The binder covers two neighbouring surfaces of its target, a PDZ domain-containing protein from Myxococcota: a helix near the N-terminus, and the PDZ domain's groove between a strand and a helix.

Target sequence: MSKIDASVITTWRIARRVTLAAIVVAGTMSTAAAVSQRMAQHPCQATAAQTINYYTYSGIGVELTQDGNDFVVSRVFPGTPADGMLYPGAVLLSVDGESPENIADWTRHIRGSAGTYVELEVAYPCSGHDKVLIERSVVQLAY

Starting binder: SEKEERLNKAIAELFKQIFELMPVFVVAVKNPSPESAGLLERAINAFIALFKVAESGTKEEFVEEARELVSLGNQLEDLLV

This is the structural model for those sequences.
Amino acid sequence: MSKIDASVITTWRIARRVTLAAIVVAGTMSTAAAVSQRMAQHPCQATAAQTINYYTYSGIGVELTQDGNDFVVSRVFPGTPADGMLYPGAVLLSVDGESPENIADWTRHIRGSAGTYVELEVAYPCSGHDKVLIERSVVQLAY
Amino acid sequence: SEKEERLNKAIAELFKQIFELMPVFVVAVKNPSPESAGLLERAINAFIALFKVAESGTKEEFVEEARELVSLGNQLEDLLV
Repeated sequence: MSKIDASVITTWRIARRVTLAAIVVAGTMSTAAAVSQRMAQHPCQATAAQTINYYTYSGIGVELTQDGNDFVVSRVFPGTPADGMLYPGAVLLSVDGESPENIADWTRHIRGSAGTYVELEVAYPCSGHDKVLIERSVVQLAY
Repeated sequence: SEKEERLNKAIAELFKQIFELMPVFVVAVKNPSPESAGLLERAINAFIALFKVAESGTKEEFVEEARELVSLGNQLEDLLV
């Protein structure tokens, strides 16, 4: 291996590690920096709601899980369109008249442009089927 | 070489995808649930493996591990609707 080839290989290995570390640091440090600056400027102001960063998407604000062949609402995030319309334990039967076979297809059908509607058919244990029409909105989850 | 250029392009795209998925990983860590715990454990192990491969592995090995991490990040993201 020539001296130039060995140097290129070494540089690439260092670049990979530095880049990966920078991605992890950038993803985790922005939260701490924003909190520190706000505390420094307004020490007497109790604004814990100064959330640093949000993961943002357009949907209805639930977490799904797969239980065997069933797709179940595991969590409903407060203040979202689904809050008060869906409850944990709801088994998803259809979305806009279709019954997707995997979690990714369910997500694709349920997510959509804010302001549009999605119709869900759900079953609750010992209750029955219910159909709900939920308006999609921008959902923000703090991180 | 042509192979080397393809690997470099794949690695750059995978770094971009990992960066875009970091918020999802952080949300999962900060908001743990029994439903996501298995995926999260696998993601942590994939991060550890990726750092090890970045230190001493080939470009092909790095791409393979990075794709696993991206797949886990996408699976975690698909839980949020």

The binder has 81 residues in three helices, with its C-terminal tail in the groove. All structures and changes in binding here are computed, not measured. Each mutant is compared with the template, the best design so far, and its mutations carry forward only where stated.

## Mutant 1

Imagine the starting binder with F62→Y and L80→V. How would its affinity compare?

It is predicted to be lower. Binder position 62 moves from target R16 to W12, while V80 keeps target Y57 and R111 but loses Y55, F77 and L141. The shorter side chain probably underfills this hydrophobic patch, though either mutation could be responsible.

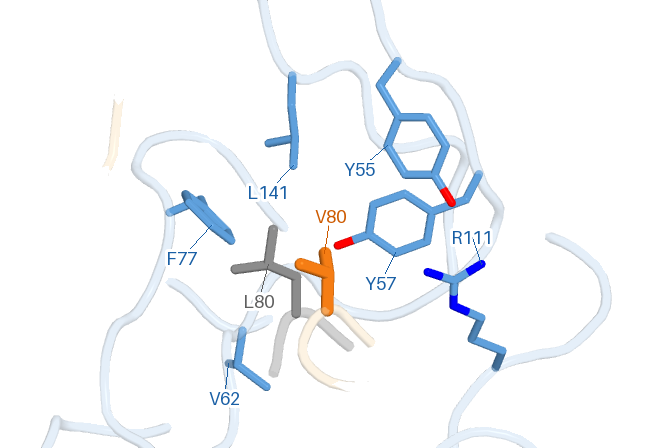
L80→V, with the old side chain gray, the new one orange, and target residues including Y55, Y57, F77 and L141 blue. Throughout, dashed lines are the polar contacts of just the one model drawn; the description keeps to bonds found in a majority of the models.

## Mutant 2

Does V24→Y render the binder less effective?

Yes, far less, by prediction. The binder's V24 rests against target Y55, and with tyrosine no reliable complex emerges. The ring may be too large for the space.

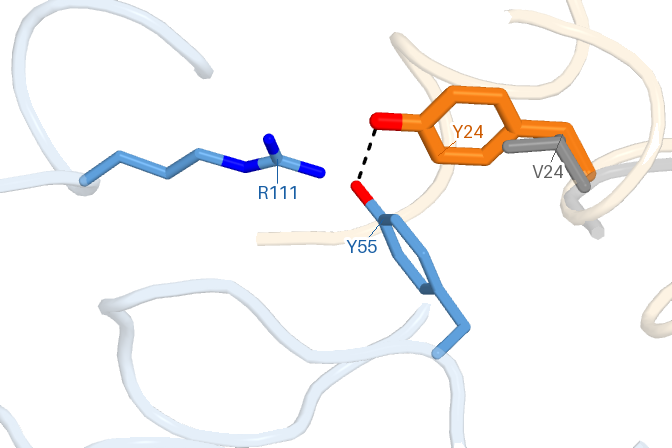
V24→Y beside target Y55 and R111.

## Mutant 3

Any binding penalty from F15→S?

None is predicted, and no bonus either. In the binder's first helix, F15 lies against target R16, T19, L20 and I23, whereas serine only grazes T19. New packing between binder I18 and target I23 may compensate.

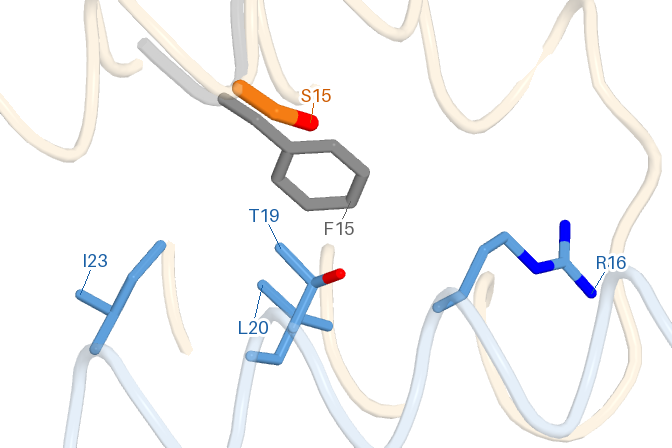
F15→S with target R16, T19, L20 and I23.

## Mutant 4

Suppose the only change is E35→A. How would affinity compare?

It is predicted to be higher. In the binder's second helix, E35 touches target T65 and S74 but sits near the negative charge of target E63. Alanine keeps the T65 contact and presumably relieves the repulsion. E35→A joins the template.

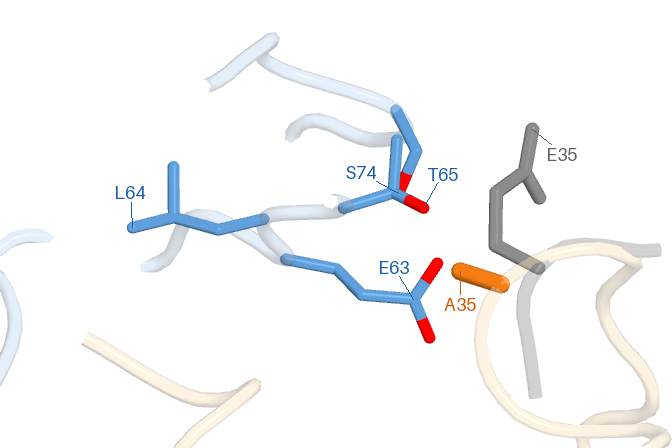
E35→A near target E63, T65 and S74.

## Mutant 5

Does L79→F make the binder less effective?

Yes, predicted binding weakens. Both residues in this tail position form a backbone hydrogen bond with target L64 and lean on I103. The contacts do not explain the loss, though leucine's shape may fit better.

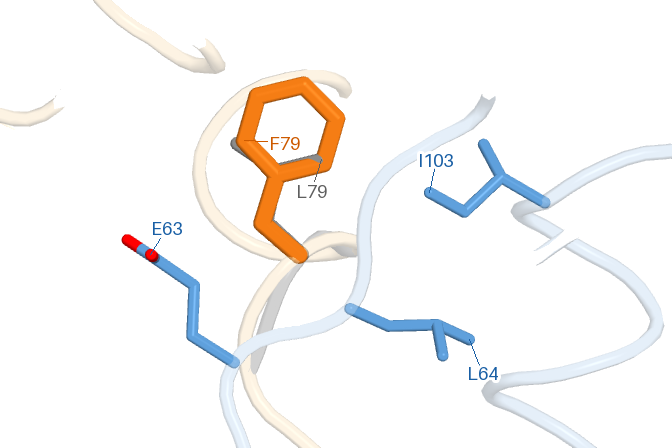
L79→F with target E63, L64 and I103.

## Mutant 6

Is there a binding penalty for E55→N?

Neither penalty nor bonus is expected. Asparagine keeps the second helix's contact with target R17 and adds a hydrogen bond to it. Binder F51 loses target A21 and V24, perhaps cancelling any gain.

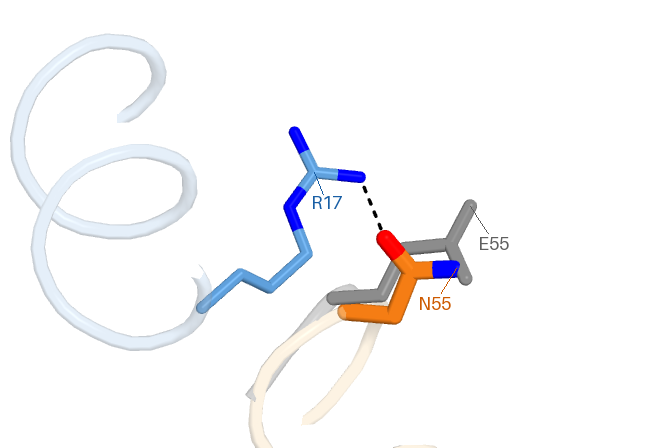
E55→N beside target R17.

## Mutant 7

Picture the template with V81→F. What happens to affinity?

The prediction is far lower, with no dependable bound structure. The binder's terminal V81 nestles among target V62, L64, T107 and I110, while its backbone hydrogen-bonds to Y57, I60, G61 and V62. Phenylalanine probably overfills the pocket and unseats that network.

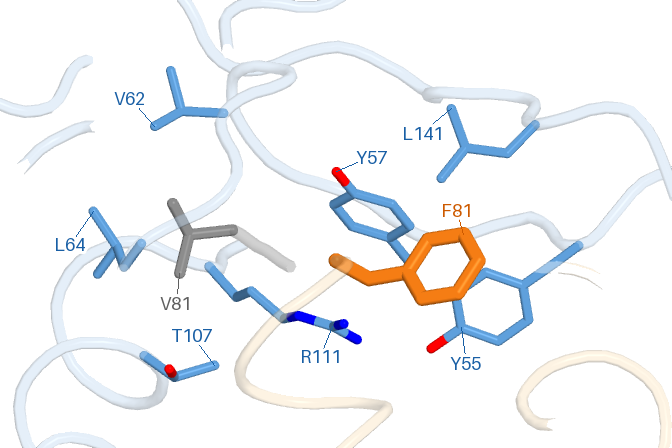
V81→F laid onto the earlier pose, among target Y57, V62, L64 and T107.

## Mutant 8

Does V53→L leave the binder less effective?

No, it is modelled as about equally effective. Binder V53 hydrogen-bonds to target R16 through its backbone, while leucine hardly reaches R16. Backbone bonds from binder E55 and G57 to target R13 appear, suggesting an even trade.

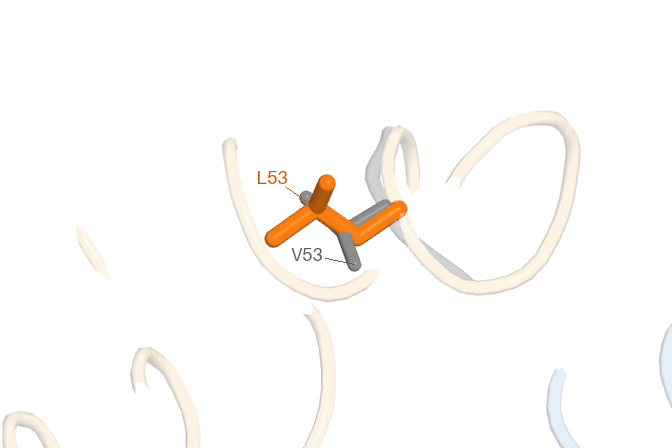
V53→L, with no target residue near enough to draw.

## Mutant 9

Any cost to binding from L79→P?

Yes, a large one is predicted. Proline retains a backbone bond to target L64 but packs against it instead of I103. The binder shifts, and its F15 leaves target R16, L20 and I23. Proline's rigid ring and missing amide hydrogen plausibly suit pairing with a strand poorly.

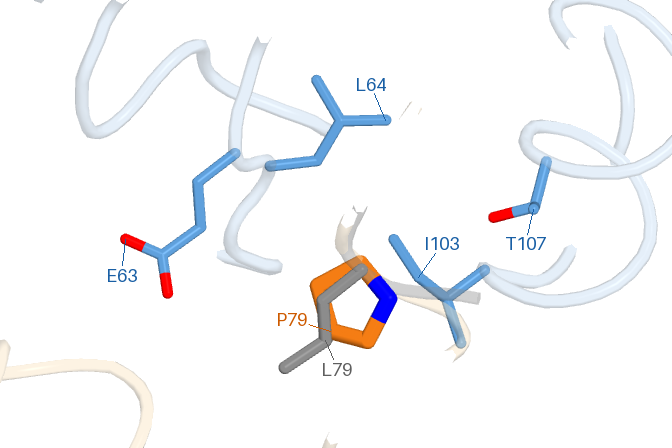
L79→P with target E63, L64, I103 and T107.

## Mutant 10

Imagine a version differing only by K59→F. How would its affinity compare?

Computed affinity is lower. Either side chain on the third helix touches target W12. Elsewhere, binder F15 and F19 lose target I23 as binder F47 gains it, so the cost may lie in repacking along the target helix.

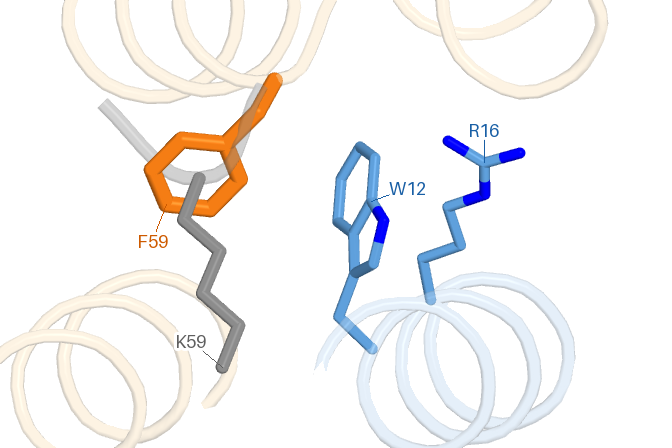
K59→F near target W12 and R16.

## Mutant 11

Does I11→M render the binder less effective?

No, predicted binding is about the same. Methionine takes over the first helix's contact with target W12, apparently an even exchange of similarly sized hydrophobic side chains.

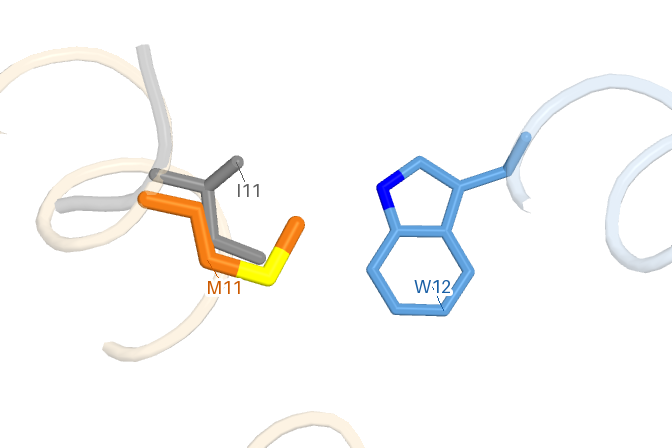
I11→M beside target W12.

## Mutant 12

Any binding penalty from L79→V together with V81→L?

Yes, a heavy one is expected. Both tail positions keep their backbone bonds and packing partners, and V79 also touches target E63, so lost contacts are no explanation. The groove may be sensitive to side-chain shape, but the two mutations cannot be separated.

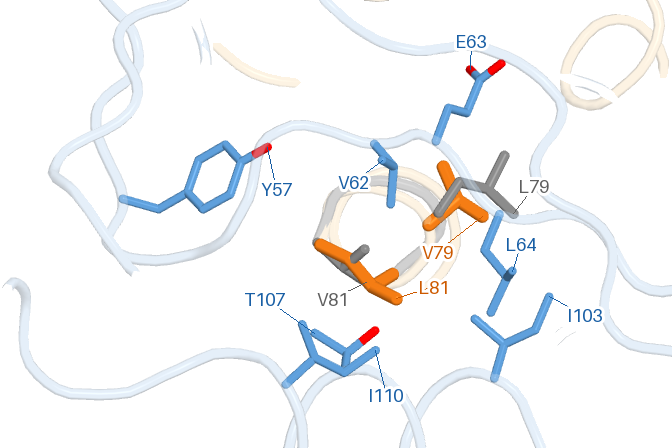
L79→V and V81→L among target V62, L64, I103, T107 and I110.

## Mutant 13

Suppose the template receives L50→V and F51→D. How would affinity compare?

It is predicted to rise. In the second helix, binder L50 and F51 both touch target L20, and F51 also meets A21 and V24. In the mutant the pose shifts: both new residues lie against target W12, and D51 hydrogen-bonds to it and forms a salt bridge with target R16.

Binder I11 and F15 now meet target V8. The polar partners may favor this new alignment along the helix, though the gain belongs to the pair. Both mutations join the template.

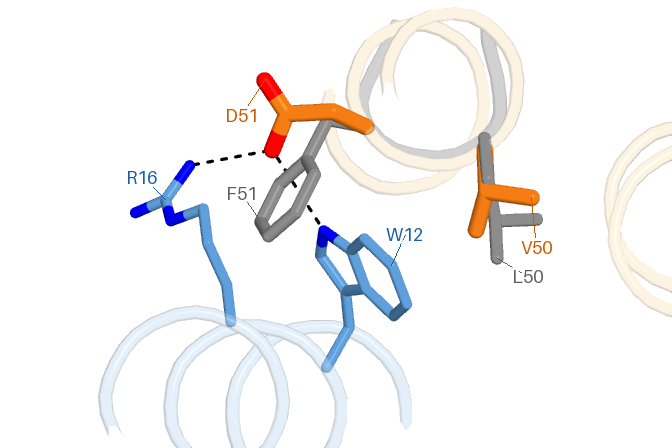
L50→V and F51→D with target W12 and R16, the old binder laid onto the new pose.

## Mutant 14

Does E4→Q make the binder less effective?

No, the prediction is roughly unchanged. Near the binder's N-terminus, either residue hydrogen-bonds to target S2, suggesting that the charge is dispensable.

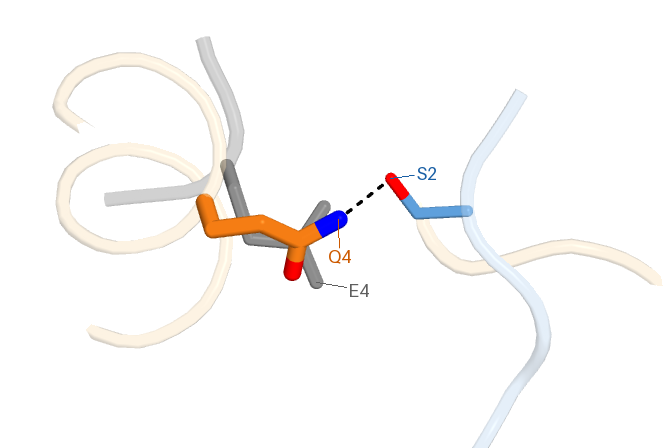
E4→Q beside target S2.

## Mutant 15

Is there a binding penalty for I18→Y?

None; a large bonus is predicted. Binder I18, in the first helix, only brushes target W12 and A15. Tyrosine packs against A15 and hydrogen-bonds to target T19, so its long ring and hydroxyl seem to bridge a gap that isoleucine cannot. I18→Y joins the template.

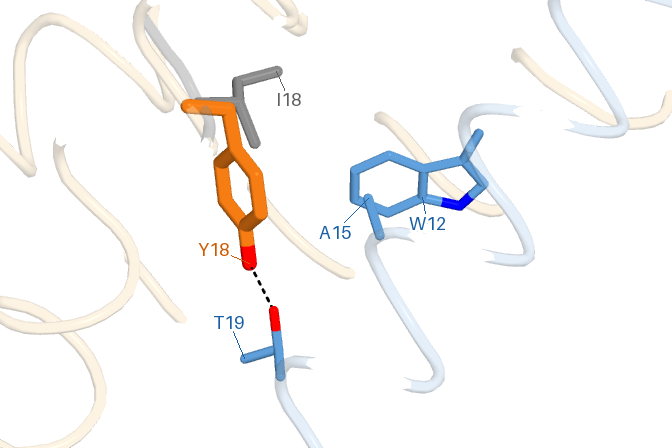
I18→Y with target W12, A15 and T19.

## Mutant 16

Picture a version with N31→L and A54→L. What happens to affinity?

It is expected to fall. Binder loop position 31 keeps its backbone bond to target R75, and L54 touches target I4 as well as W12. However, binder E55 loses its salt bridge to target R13, and binder F62 loses target I4. L54 may crowd its neighbours, although neither mutation is tested alone.

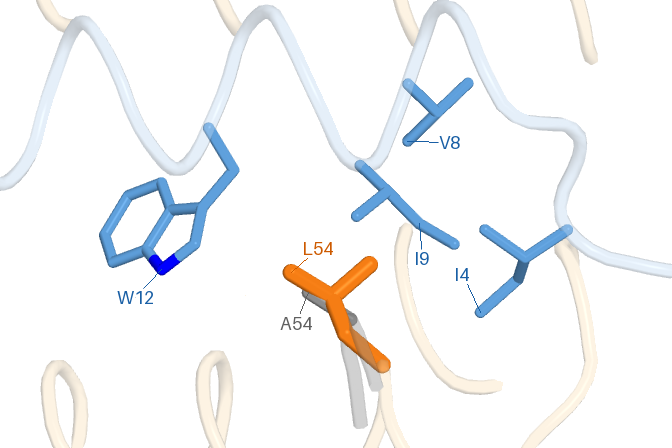
A54→L among target I4, V8, I9 and W12.

## Mutant 17

Does E77→K leave the binder less effective?

No, modelled binding is comparable. In the third helix, lysine gives up glutamate's packing and hydrogen bond with target Y55 but keeps the backbone bond to target R111. The side-chain contacts apparently add little.

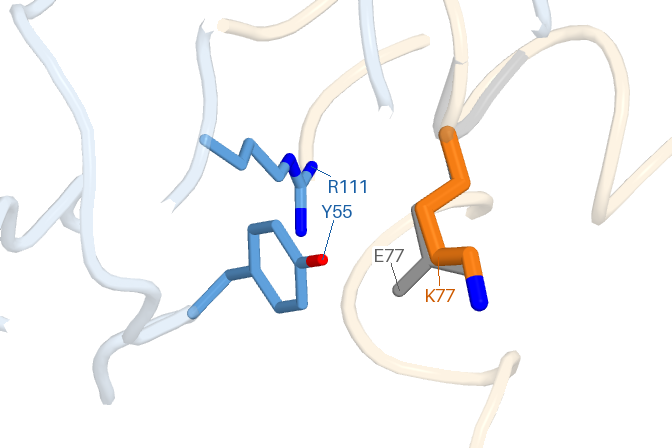
E77→K near target Y55 and R111.

## Mutant 18

Any binding penalty from P23→I with D78→Y?

Yes, one is predicted. Binder position 23 still meets target Y55 and Y143, and Y78 extends its packing from target A104 to I103 and T107. Losses elsewhere, including binder V27 against target L141 and binder N31's bond to target R75, may outweigh this. Either mutation could be the cause.

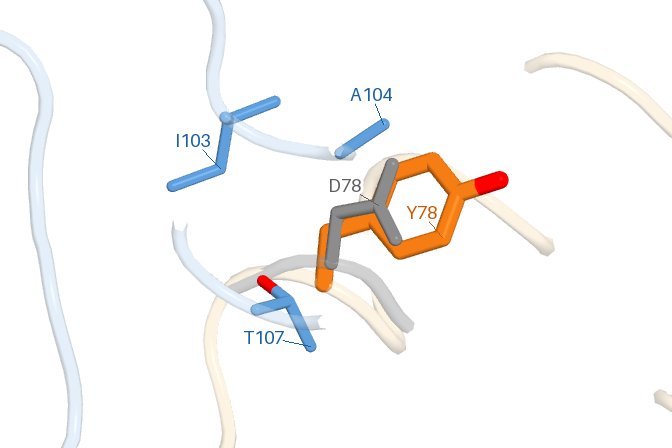
D78→Y with target I103, A104 and T107.

## Mutant 19

Imagine the template with D51→T. How would its affinity compare?

It is predicted to be far lower. Threonine loses aspartate's bonds to target W12 and R16 and finds no lasting partner. The binder shifts, and its I11 and F15 leave target V8. This single mutation suggests that D51 holds the alignment on the helix.

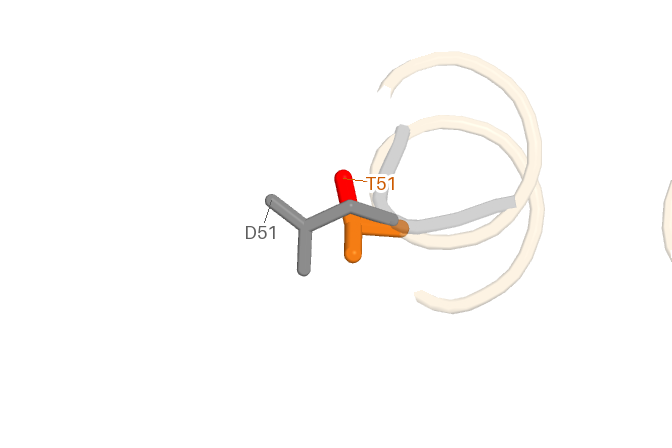
D51→T, the old binder laid onto the new pose, with no target residue near enough to draw.

## What the target asks of a binder

The best design is mutant 15, which carries E35→A, L50→V, F51→D and I18→Y and is predicted to bind far better than the start.

Its sequence: SEKEERLNKAIAELFKQYFELMPVFVVAVKNPSPASAGLLERAINAFIAVDKVAESGTKEEFVEEARELVSLGNQLEDLLV

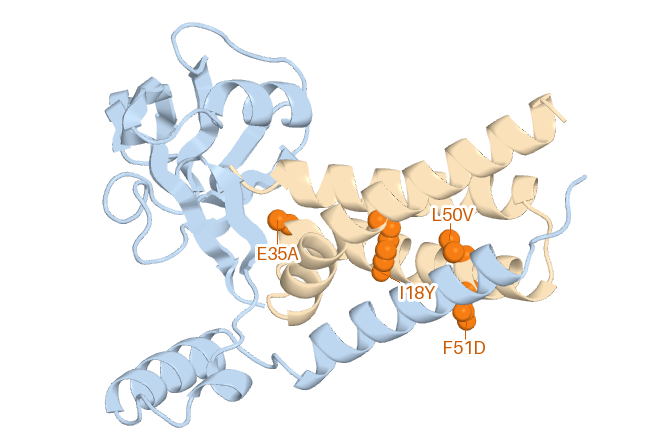
The final complex, with the target pale blue, the binder pale orange and side chains that differ from the start as orange spheres.

In the groove, the predictions favor a binder ending in L79, L80 and V81: a backbone paired with the target's strand, leucines against the hydrophobic patches alongside, and a small branched residue in the terminal pocket. Nearby, they prefer a compact side chain at binder position 24 and a small, neutral one at 35.

Along the target helix, they favor aspartate at binder position 51, accompanied by V50, to engage target W12 and R16, and tyrosine at 18 to reach target A15 and T19. Binder positions 4, 11, 15, 53, 55 and 77 tolerate the mutations tried, at least in the templates where they are tested.

The predictions argue against reshaping the tail, placing aromatic rings at binder positions 24 or 59, putting a negative charge beside target E63, or removing the one that faces target R16.